User: Which surface of the target does this nanobody cover? The target is a peptidase S24/S26A/S26B/S26C domain-containing protein from Bacteroidaceae.

Target: MLRIFSLHLWPEVSQHERMNKKIIPNEILFSEIRKIIASGKEAVFRVKGRSMLPFLKGDCDCVRLGPPTDIQVGDILLFESTPGHFILHRLVAIEGEIFVFMGDGNCYGREKCQRSHIIGKVNAVIRENGKEVDCNSASERWKARIWRWLLPVRRYLLAIRRRLYE

Starting nanobody: QVQLVESGGGLVQPGGSLRLSCAASGFTISNSYMGWYRQAPGKQRELVARFNGDGGTYYADSVKGRFTISGDNAKNTVYLQMNSLKPEDTAVYYCNALTYSELFEGILESYWGQGTQVTVSS

Backbone model:
């Protein structure tokens, strides 16, 4: 049985467990991830939310998060946007020393941070059937680039996707 | 401390067979998600086979029907039986373990072995 509990990853929400679970503060959870990454290892955990659709399906997909090396526009990174707020979003621009992010499933809004607040880089997505999608492959990088180009019509594309799954 | 040691690589002719072993220490393979990856020169490391949750397995399309992942809990060892080998199977093969972190069941730590070379050539 896959025993990966979901992490709550969106721009500004503190996380509380549901009534039937222990309350685990985000700071403790992300402190453990930070420790794993700092040791040079990868951490694997399930993502939550809709902010990275269509590339990450919340409550279904897991990510393989590694050290944040060789960062490029188009990478999916875990970062601390403000103290205590942890976000897993796509890097859409680097403006001097400032890194600019947007969720793939968002139509508006950006987040910014300095390099020092970047915790990890998603190397792969693990689907429910065990398939691993390499985020650094040429095909995945092209899909992400096209998705960014489609920002002006993204809300319609996301609505079509919901109908195909609903 | 977690260690993974691969063995069983070598030179083999096309159509031949090899059995790779991954001896694990520092954790129990029955409480982890074990898998095999490979990396050819100049290419990215790719998943070859992995145990899924609930006892299922995943195989890459390029190896389905030729490769079999298995485990021996008593020896704490995972195997990759590779049959009908092709020159495109030439790569360094890595064992990977996803183990639970000490604090949370929701986080798995990833550990890699050093790799074992498999070369398929006439």
């Amino acid at each position: 049985m896959l025993r990966i509990f979901s992490l709550h990853l969106w721009p500004e929400v503190s996380q509380h467990e549901r009534m039937n679970k222990k309350i685990i503060p985000n700071e403790i959870l992300f402190s453990e991830i930070r420790k794993i990454i700092a040791s040079g290892k990868e951490a694997v955990f399930r993502v939550k939310g809709r902010s990275m659709l269509p590339f990450l399906k919340g409550d279904c997909d897991c990510v393989r998060l590694g050290p944040p090396t060789d960062i490029q526009v188009g990478d999916i990174l875990l970062f601390e946007s403000t103290p205590g707020h942890f976000i897993l979003h796509r890097l859409v621009a680097i403006e001097g020393e400032i890194f600019v992010f947007m969720g793939d499933g968002n139509c508006y809004g950006r987040e910014k941070c300095q390099r020092s607040h970047i915790i990890g880089k998603v190397n792969a997505v693990i689907r429910e059937n065990g398939k691993e999608v390499d985020c650094n492959s040429a095909s995945e990088r092209w899909k992400a680039r096209i998705w960014r180009w489609l920002l002006p019509v993204r809300r319609y594309l996301l609505a079509i996707r919901r109908r195909l799954y609903e | 401390q977690v260690q993974l040691v691969e063995s069983g690589g070598g030179l083999v002719q096309p159509g031949g067979s090899l059995r790779l072993s991954c001896a694990a220490s520092g954790f129990t393979i029955s409480n982890s998600y074990m898998g095999w990856y490979r990396q050819a020169p100049g290419k990215q490391r790719e998943l070859v086979a992995r145990f899924n949750g609930d006892g299922g397995t995943y195989y890459a399309d390029s190896v389905k029907g030729r490769f079999t992942i298995s485990g021996d809990n008593a020896k704490n060892t995972v195997y990759l039986q590779m049959n009908s080998l092709k020159p495109e199977d030439t790569a360094v093969y890595y064992c990977n373990a996803l183990t639970y972190s000490e604090l949370f069941e929701g986080i798995l730590e990833s550990y890699w072995g050093q790799g074992t070379q498999v070369t398929v050539s006439s």

Advisor: It covers a largely hydrophobic helix face, including target I28, L29 and I36, and neighbouring strands bearing E42, V44, R64 and E132. The binder's CDR3 lies against the helix and pairs its backbone with target E42 and V44, while CDR2 and framework residues gather around target E132. Numbering is sequential along each chain and follows no antibody scheme. Every structure and outcome here is computed, and none comes from a binding measurement.

User: What do F104Y, S110N and Y111F in CDR3 do?

Advisor: This trial scores below the starting design, which remains the incumbent. The pose shifts, and Y104 keeps target I24 and L29 but loses I28 and E32. N110 trades a hydrogen bond to target R64 for one to E42, while F111, lacking a hydroxyl, loses its bond to target K41. Any of these could contribute.

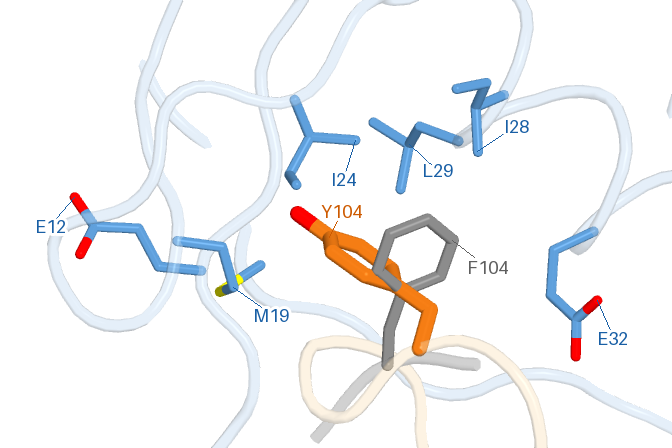
F104Y near target I24, I28, L29 and E32, with the old side chain gray, the new one orange and target residues blue. In every panel, a dashed line is a polar contact in that particular model; a bond that most other predictions lack is treated as absent in the text.

User: What about L98I, I107M, L108I and S110T, also in CDR3?

Advisor: The design scores far below the incumbent. Originally, L98 and L108 rest on target V44, I107 meets the helix, and S110 bonds to target E42 and R64. The variant has no reliable pose. Three substitutions add branching next to the backbone, which might crowd the strand pairing.

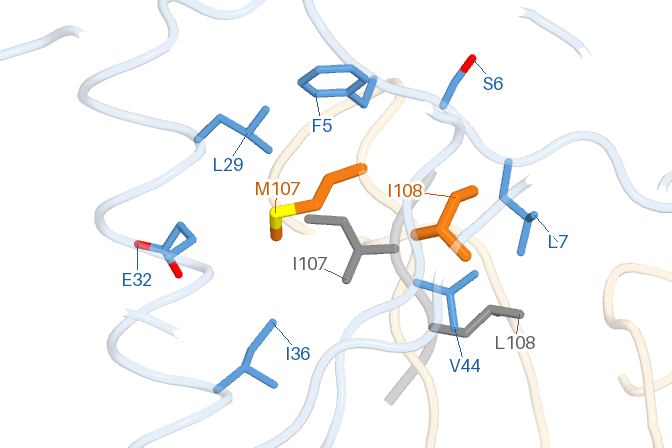
I107M and L108I, with target L29, E32, I36 and V44.

User: And G53L in CDR2, with I107L and E109D in CDR3?

Advisor: Binding is predicted to be much weaker. G53 has no stable contact, but I107 sits against target L29, E32 and I33, and E109 forms a salt bridge with target K41. A shorter aspartate might reach that lysine poorly, though the new complex is too uncertain to tell.

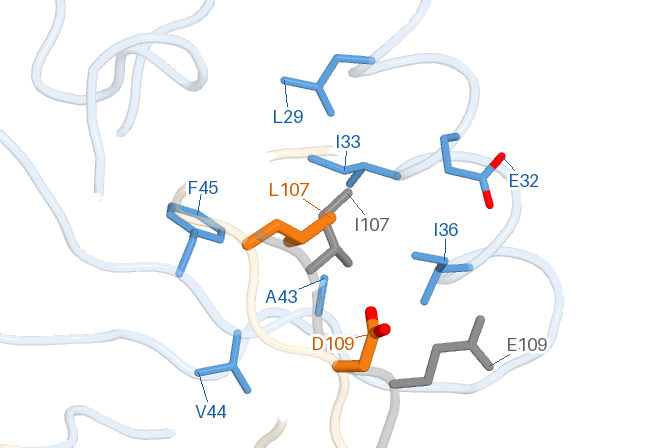
I107L and E109D, with target L29, E32, I33 and I36.

User: How do Y33L in CDR1, G53L, and E105W and S110Y in CDR3 fare?

Advisor: They score far below the incumbent, with no dependable placement. Of the replaced residues, only S110 steadily engages the target, at E42 and R64. Tyrosine may be too bulky there, but its effect is not isolated.

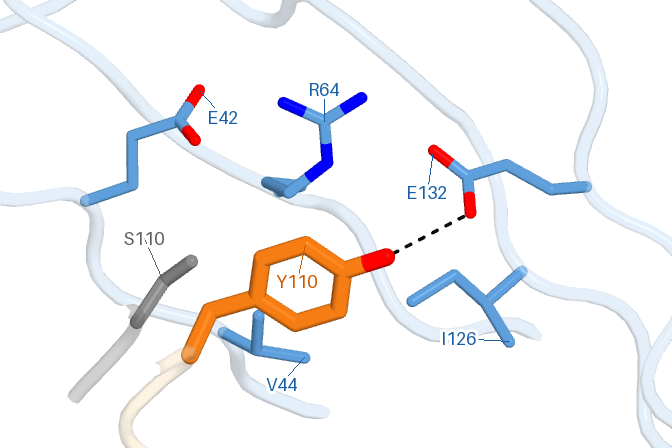
S110Y, with target E42, V44 and R64.

User: What comes of G56S in CDR2 plus T99V, L103Y and E105P in CDR3?

Advisor: This design scores above the start, and all four substitutions carry forward. Binder positions 56, 99 and 105 lack lasting contacts before and after, and Y103 only grazes target E32, against which L103 packs. The contacts do not explain the gain, although proline might stiffen the loop in a useful shape.

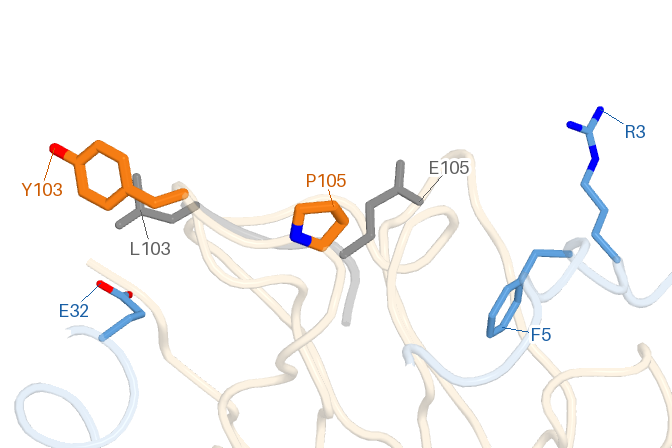
E105P and L103Y, with target R3, F5 and E32.

User: From there, what do Y100L, S101I and L108I in CDR3 do?

Advisor: The variant is predicted to bind far more weakly. In the incumbent, Y100 leans on target P11, S101 hydrogen-bonds to target E32, and L108 touches target W10 and V44. Isoleucine cannot supply serine's side-chain bond, but without a trustworthy pose the cause stays open.

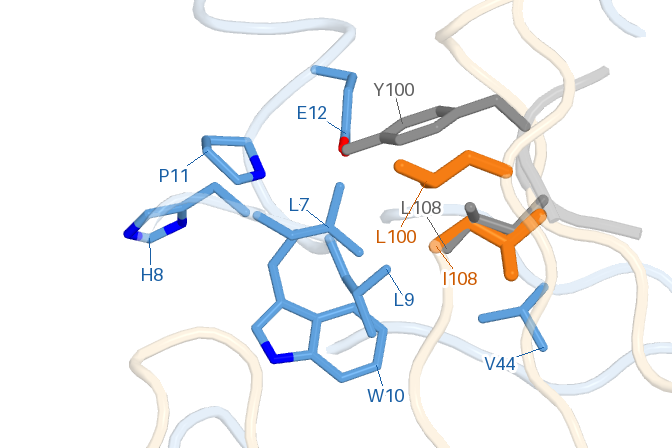
L108I and Y100L, with target W10, P11 and V44.

User: What does N52G in CDR2 do alone?

Advisor: It scores below the incumbent. N52 only brushes target L7, N129 and G130, and G52 just reaches target W10. Elsewhere, binder Y37 loses its hydrogen bond to target R64, and binder R50 its bond to the target G130 backbone, so the cost may be indirect.

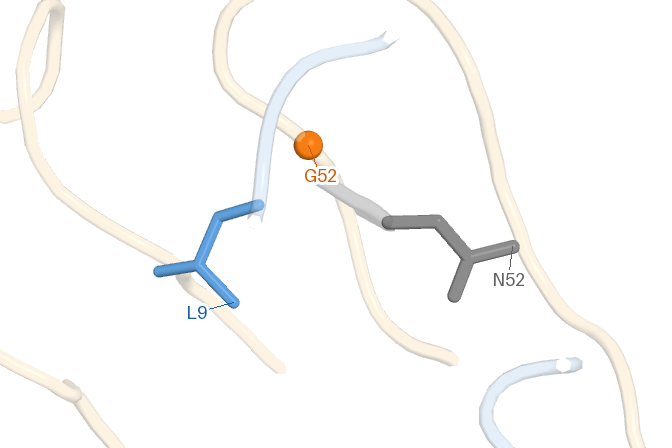
N52G near target L9, with the old binder laid onto the new pose.

User: And L98Y, S101Y and L108Y in CDR3?

Advisor: These are predicted to bind more tightly, giving a new incumbent. Y98 keeps target V44, leaves W10, reaches I126 and hydrogen-bonds to R64 and E132. Y101 retains the bond to target E32 and adds packing against E32 and I36. Y108 preserves the backbone bond to target V44 but gives up leucine's packing. A ring tipped with a hydroxyl plausibly suits the mixed nonpolar and charged patches facing 98 and 101, though the credit cannot be divided.

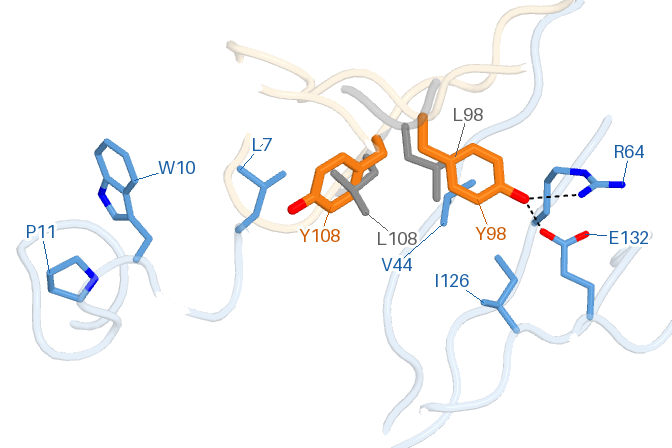
L98Y and L108Y, with target W10, V44, R64, I126 and E132.

User: How does F104L compare?

Advisor: It scores about level with the incumbent, so phenylalanine stays. Despite a shift in pose, leucine covers the same target residues, I24, I28, L29 and E32. This suggests that the patch does not require an aromatic ring.

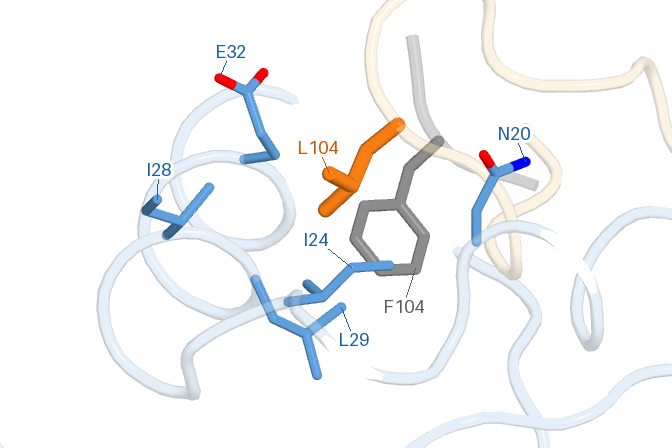
F104L, with target I24, I28, L29 and E32.

User: What about I29R in the binder's CDR1, with N52Y, G53F and F104N?

Advisor: That combination falls far below the incumbent in score. The binder moves, and N104 holds only target E32, abandoning I24, I28 and L29. Y52 loses asparagine's bond to the target N129 backbone, F53 skims target P11, and binder position 29 still has no steady partner. Putting a small polar residue on the hydrophobic patch is a plausible cause, but it is one change among four.

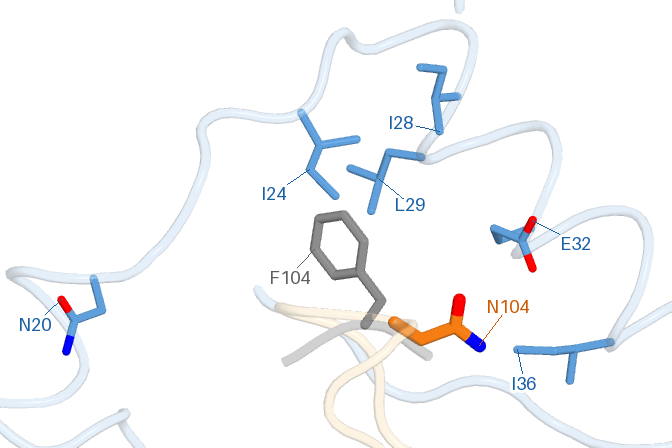
F104N, with target I24, I28, L29 and E32.

User: What does N52G do in the present incumbent?

Advisor: Here it scores above the incumbent and is kept. The bond from N52 to the target N129 backbone disappears, glycine makes no steady contact, and the pose shifts. The local contacts do not account for the gain. Since the same substitution scores lower before the tyrosines at 98, 101 and 108 arrive, its effect appears to depend on them, perhaps through how the binder settles.

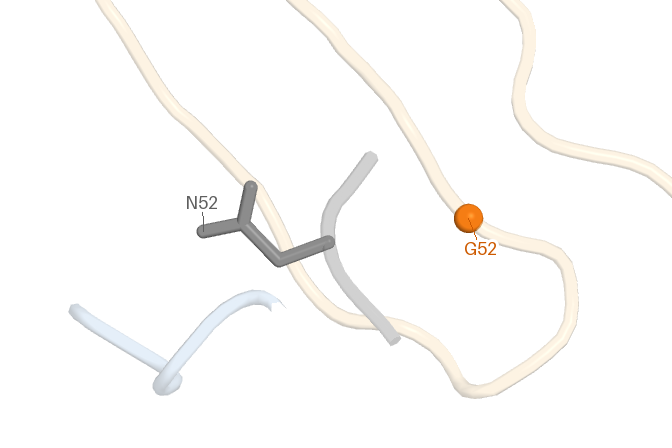
N52G, with the old binder laid onto the new pose and no target residue close enough to draw.

User: How about Y33W, S56T, Y98W and G106N, spread across the CDRs?

Advisor: Predicted binding is weaker. Y33 lies against target F5, S6, L7 and W10 and bonds to the S6 backbone, whereas W33 keeps only W10. W98 still meets target V44 and I126 but loses the bonds to R64 and E132, and binder R50 loses its salt bridge to target E132. Binder positions 56 and 106 are marginal either way. The losses suggest that tryptophan's bulk cannot replace tyrosine's hydroxyl.

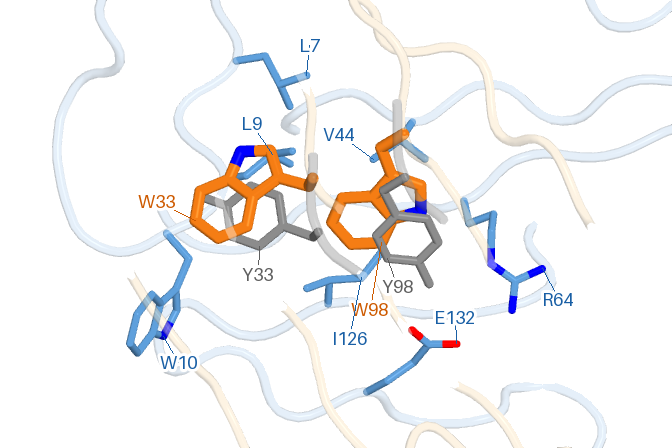
Y98W and Y33W, with target W10, V44, R64, I126 and E132.

User: And F104Y by itself?

Advisor: The score is essentially unchanged, and F104 remains. Tyrosine keeps target I24, I28 and L29 while losing E32. That hints that the first trial's drop involves its other substitutions, although the surrounding sequence differs.

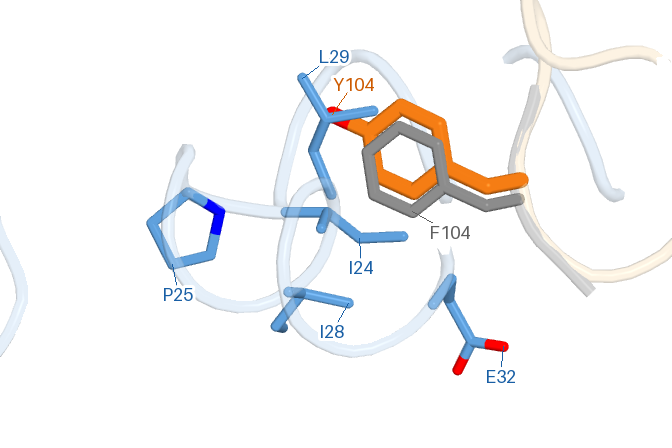
F104Y, with target I24, P25, I28, L29 and E32.

User: What happens with R50Q, G55R and Y58D in CDR2, plus Y108L?

Advisor: The design is predicted to bind much more weakly. In a shifted pose, Q50 reduces the salt bridge with target E132 to a hydrogen bond and loses target F5. Y58 spans target G130 and K131, but D58 scarcely reaches K131. R55 finds no steady partner. L108 adds packing against target F5 and V44, so the CDR2 losses seem the likelier cause.

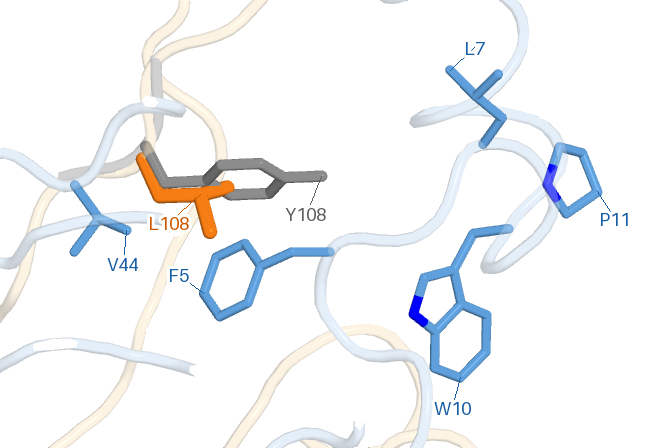
Y108L, with target F5, L7, W10 and V44.

User: What about Y98E, Y101N and F104Y?

Advisor: This trial scores far below the incumbent. The pose shifts, and E98 forms a salt bridge with target R64 but gives up V44, I126 and E132. N101 still bonds to target E32 but loses I36, and Y104 again loses target E32. Because F104Y alone is neutral, the drop probably comes from 98, 101 or both, where polar contacts seem insufficient without the rings.

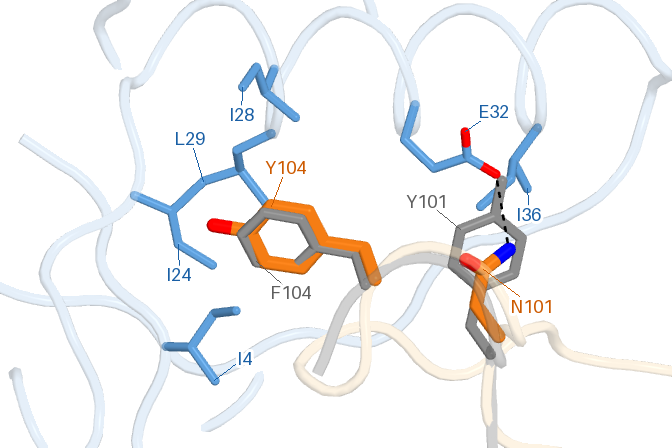
F104Y and Y101N, with target I24, I28, L29, E32 and I36.

User: Which design is best overall?

Advisor: The incumbent carrying N52G, G56S, L98Y, T99V, S101Y, L103Y, E105P and L108Y scores far above the start, and its interface is predicted with confidence.

Final nanobody: QVQLVESGGGLVQPGGSLRLSCAASGFTISNSYMGWYRQAPGKQRELVARFGGDGSTYYADSVKGRFTISGDNAKNTVYLQMNSLKPEDTAVYYCNAYVYYEYFPGIYESYWGQGTQVTVSS

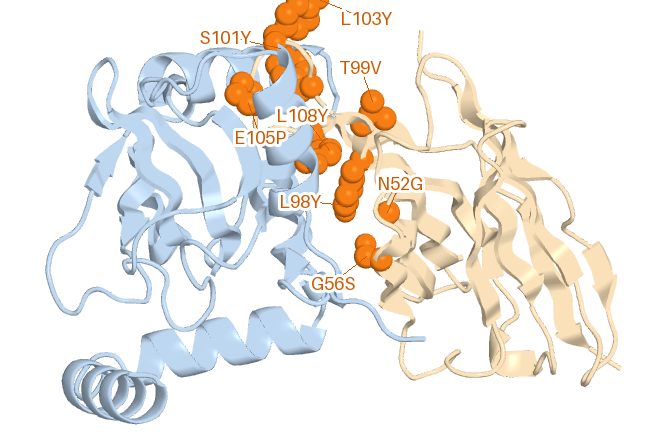
The final complex, with the target pale blue, the binder pale orange and side chains that differ from the start as orange spheres.

User: What does this target want from a binder?

Advisor: The predictions favor tyrosines that both pack and hydrogen-bond: binder Y98 among target V44, R64, I126 and E132, Y101 against target E32 and I36, and Y33 on the target's N-terminal segment. Binder position 104 suits a sizeable nonpolar surface, with phenylalanine, leucine and tyrosine scoring alike.

They also favor keeping the backbone pairing of binder 108 and 110 with target V44 and E42, the salt bridges from binder R50 to target E132 and binder E109 to target K41, and binder Y58 against target G130 and K131. Glycine at 52 helps only in the later, tyrosine-rich design.

Combinations that replace interface rings with small polar side chains, put tryptophan at 33 and 98, or alter binder I107, E109 or S110 all score lower and are best avoided, though none of those substitutions is tested alone.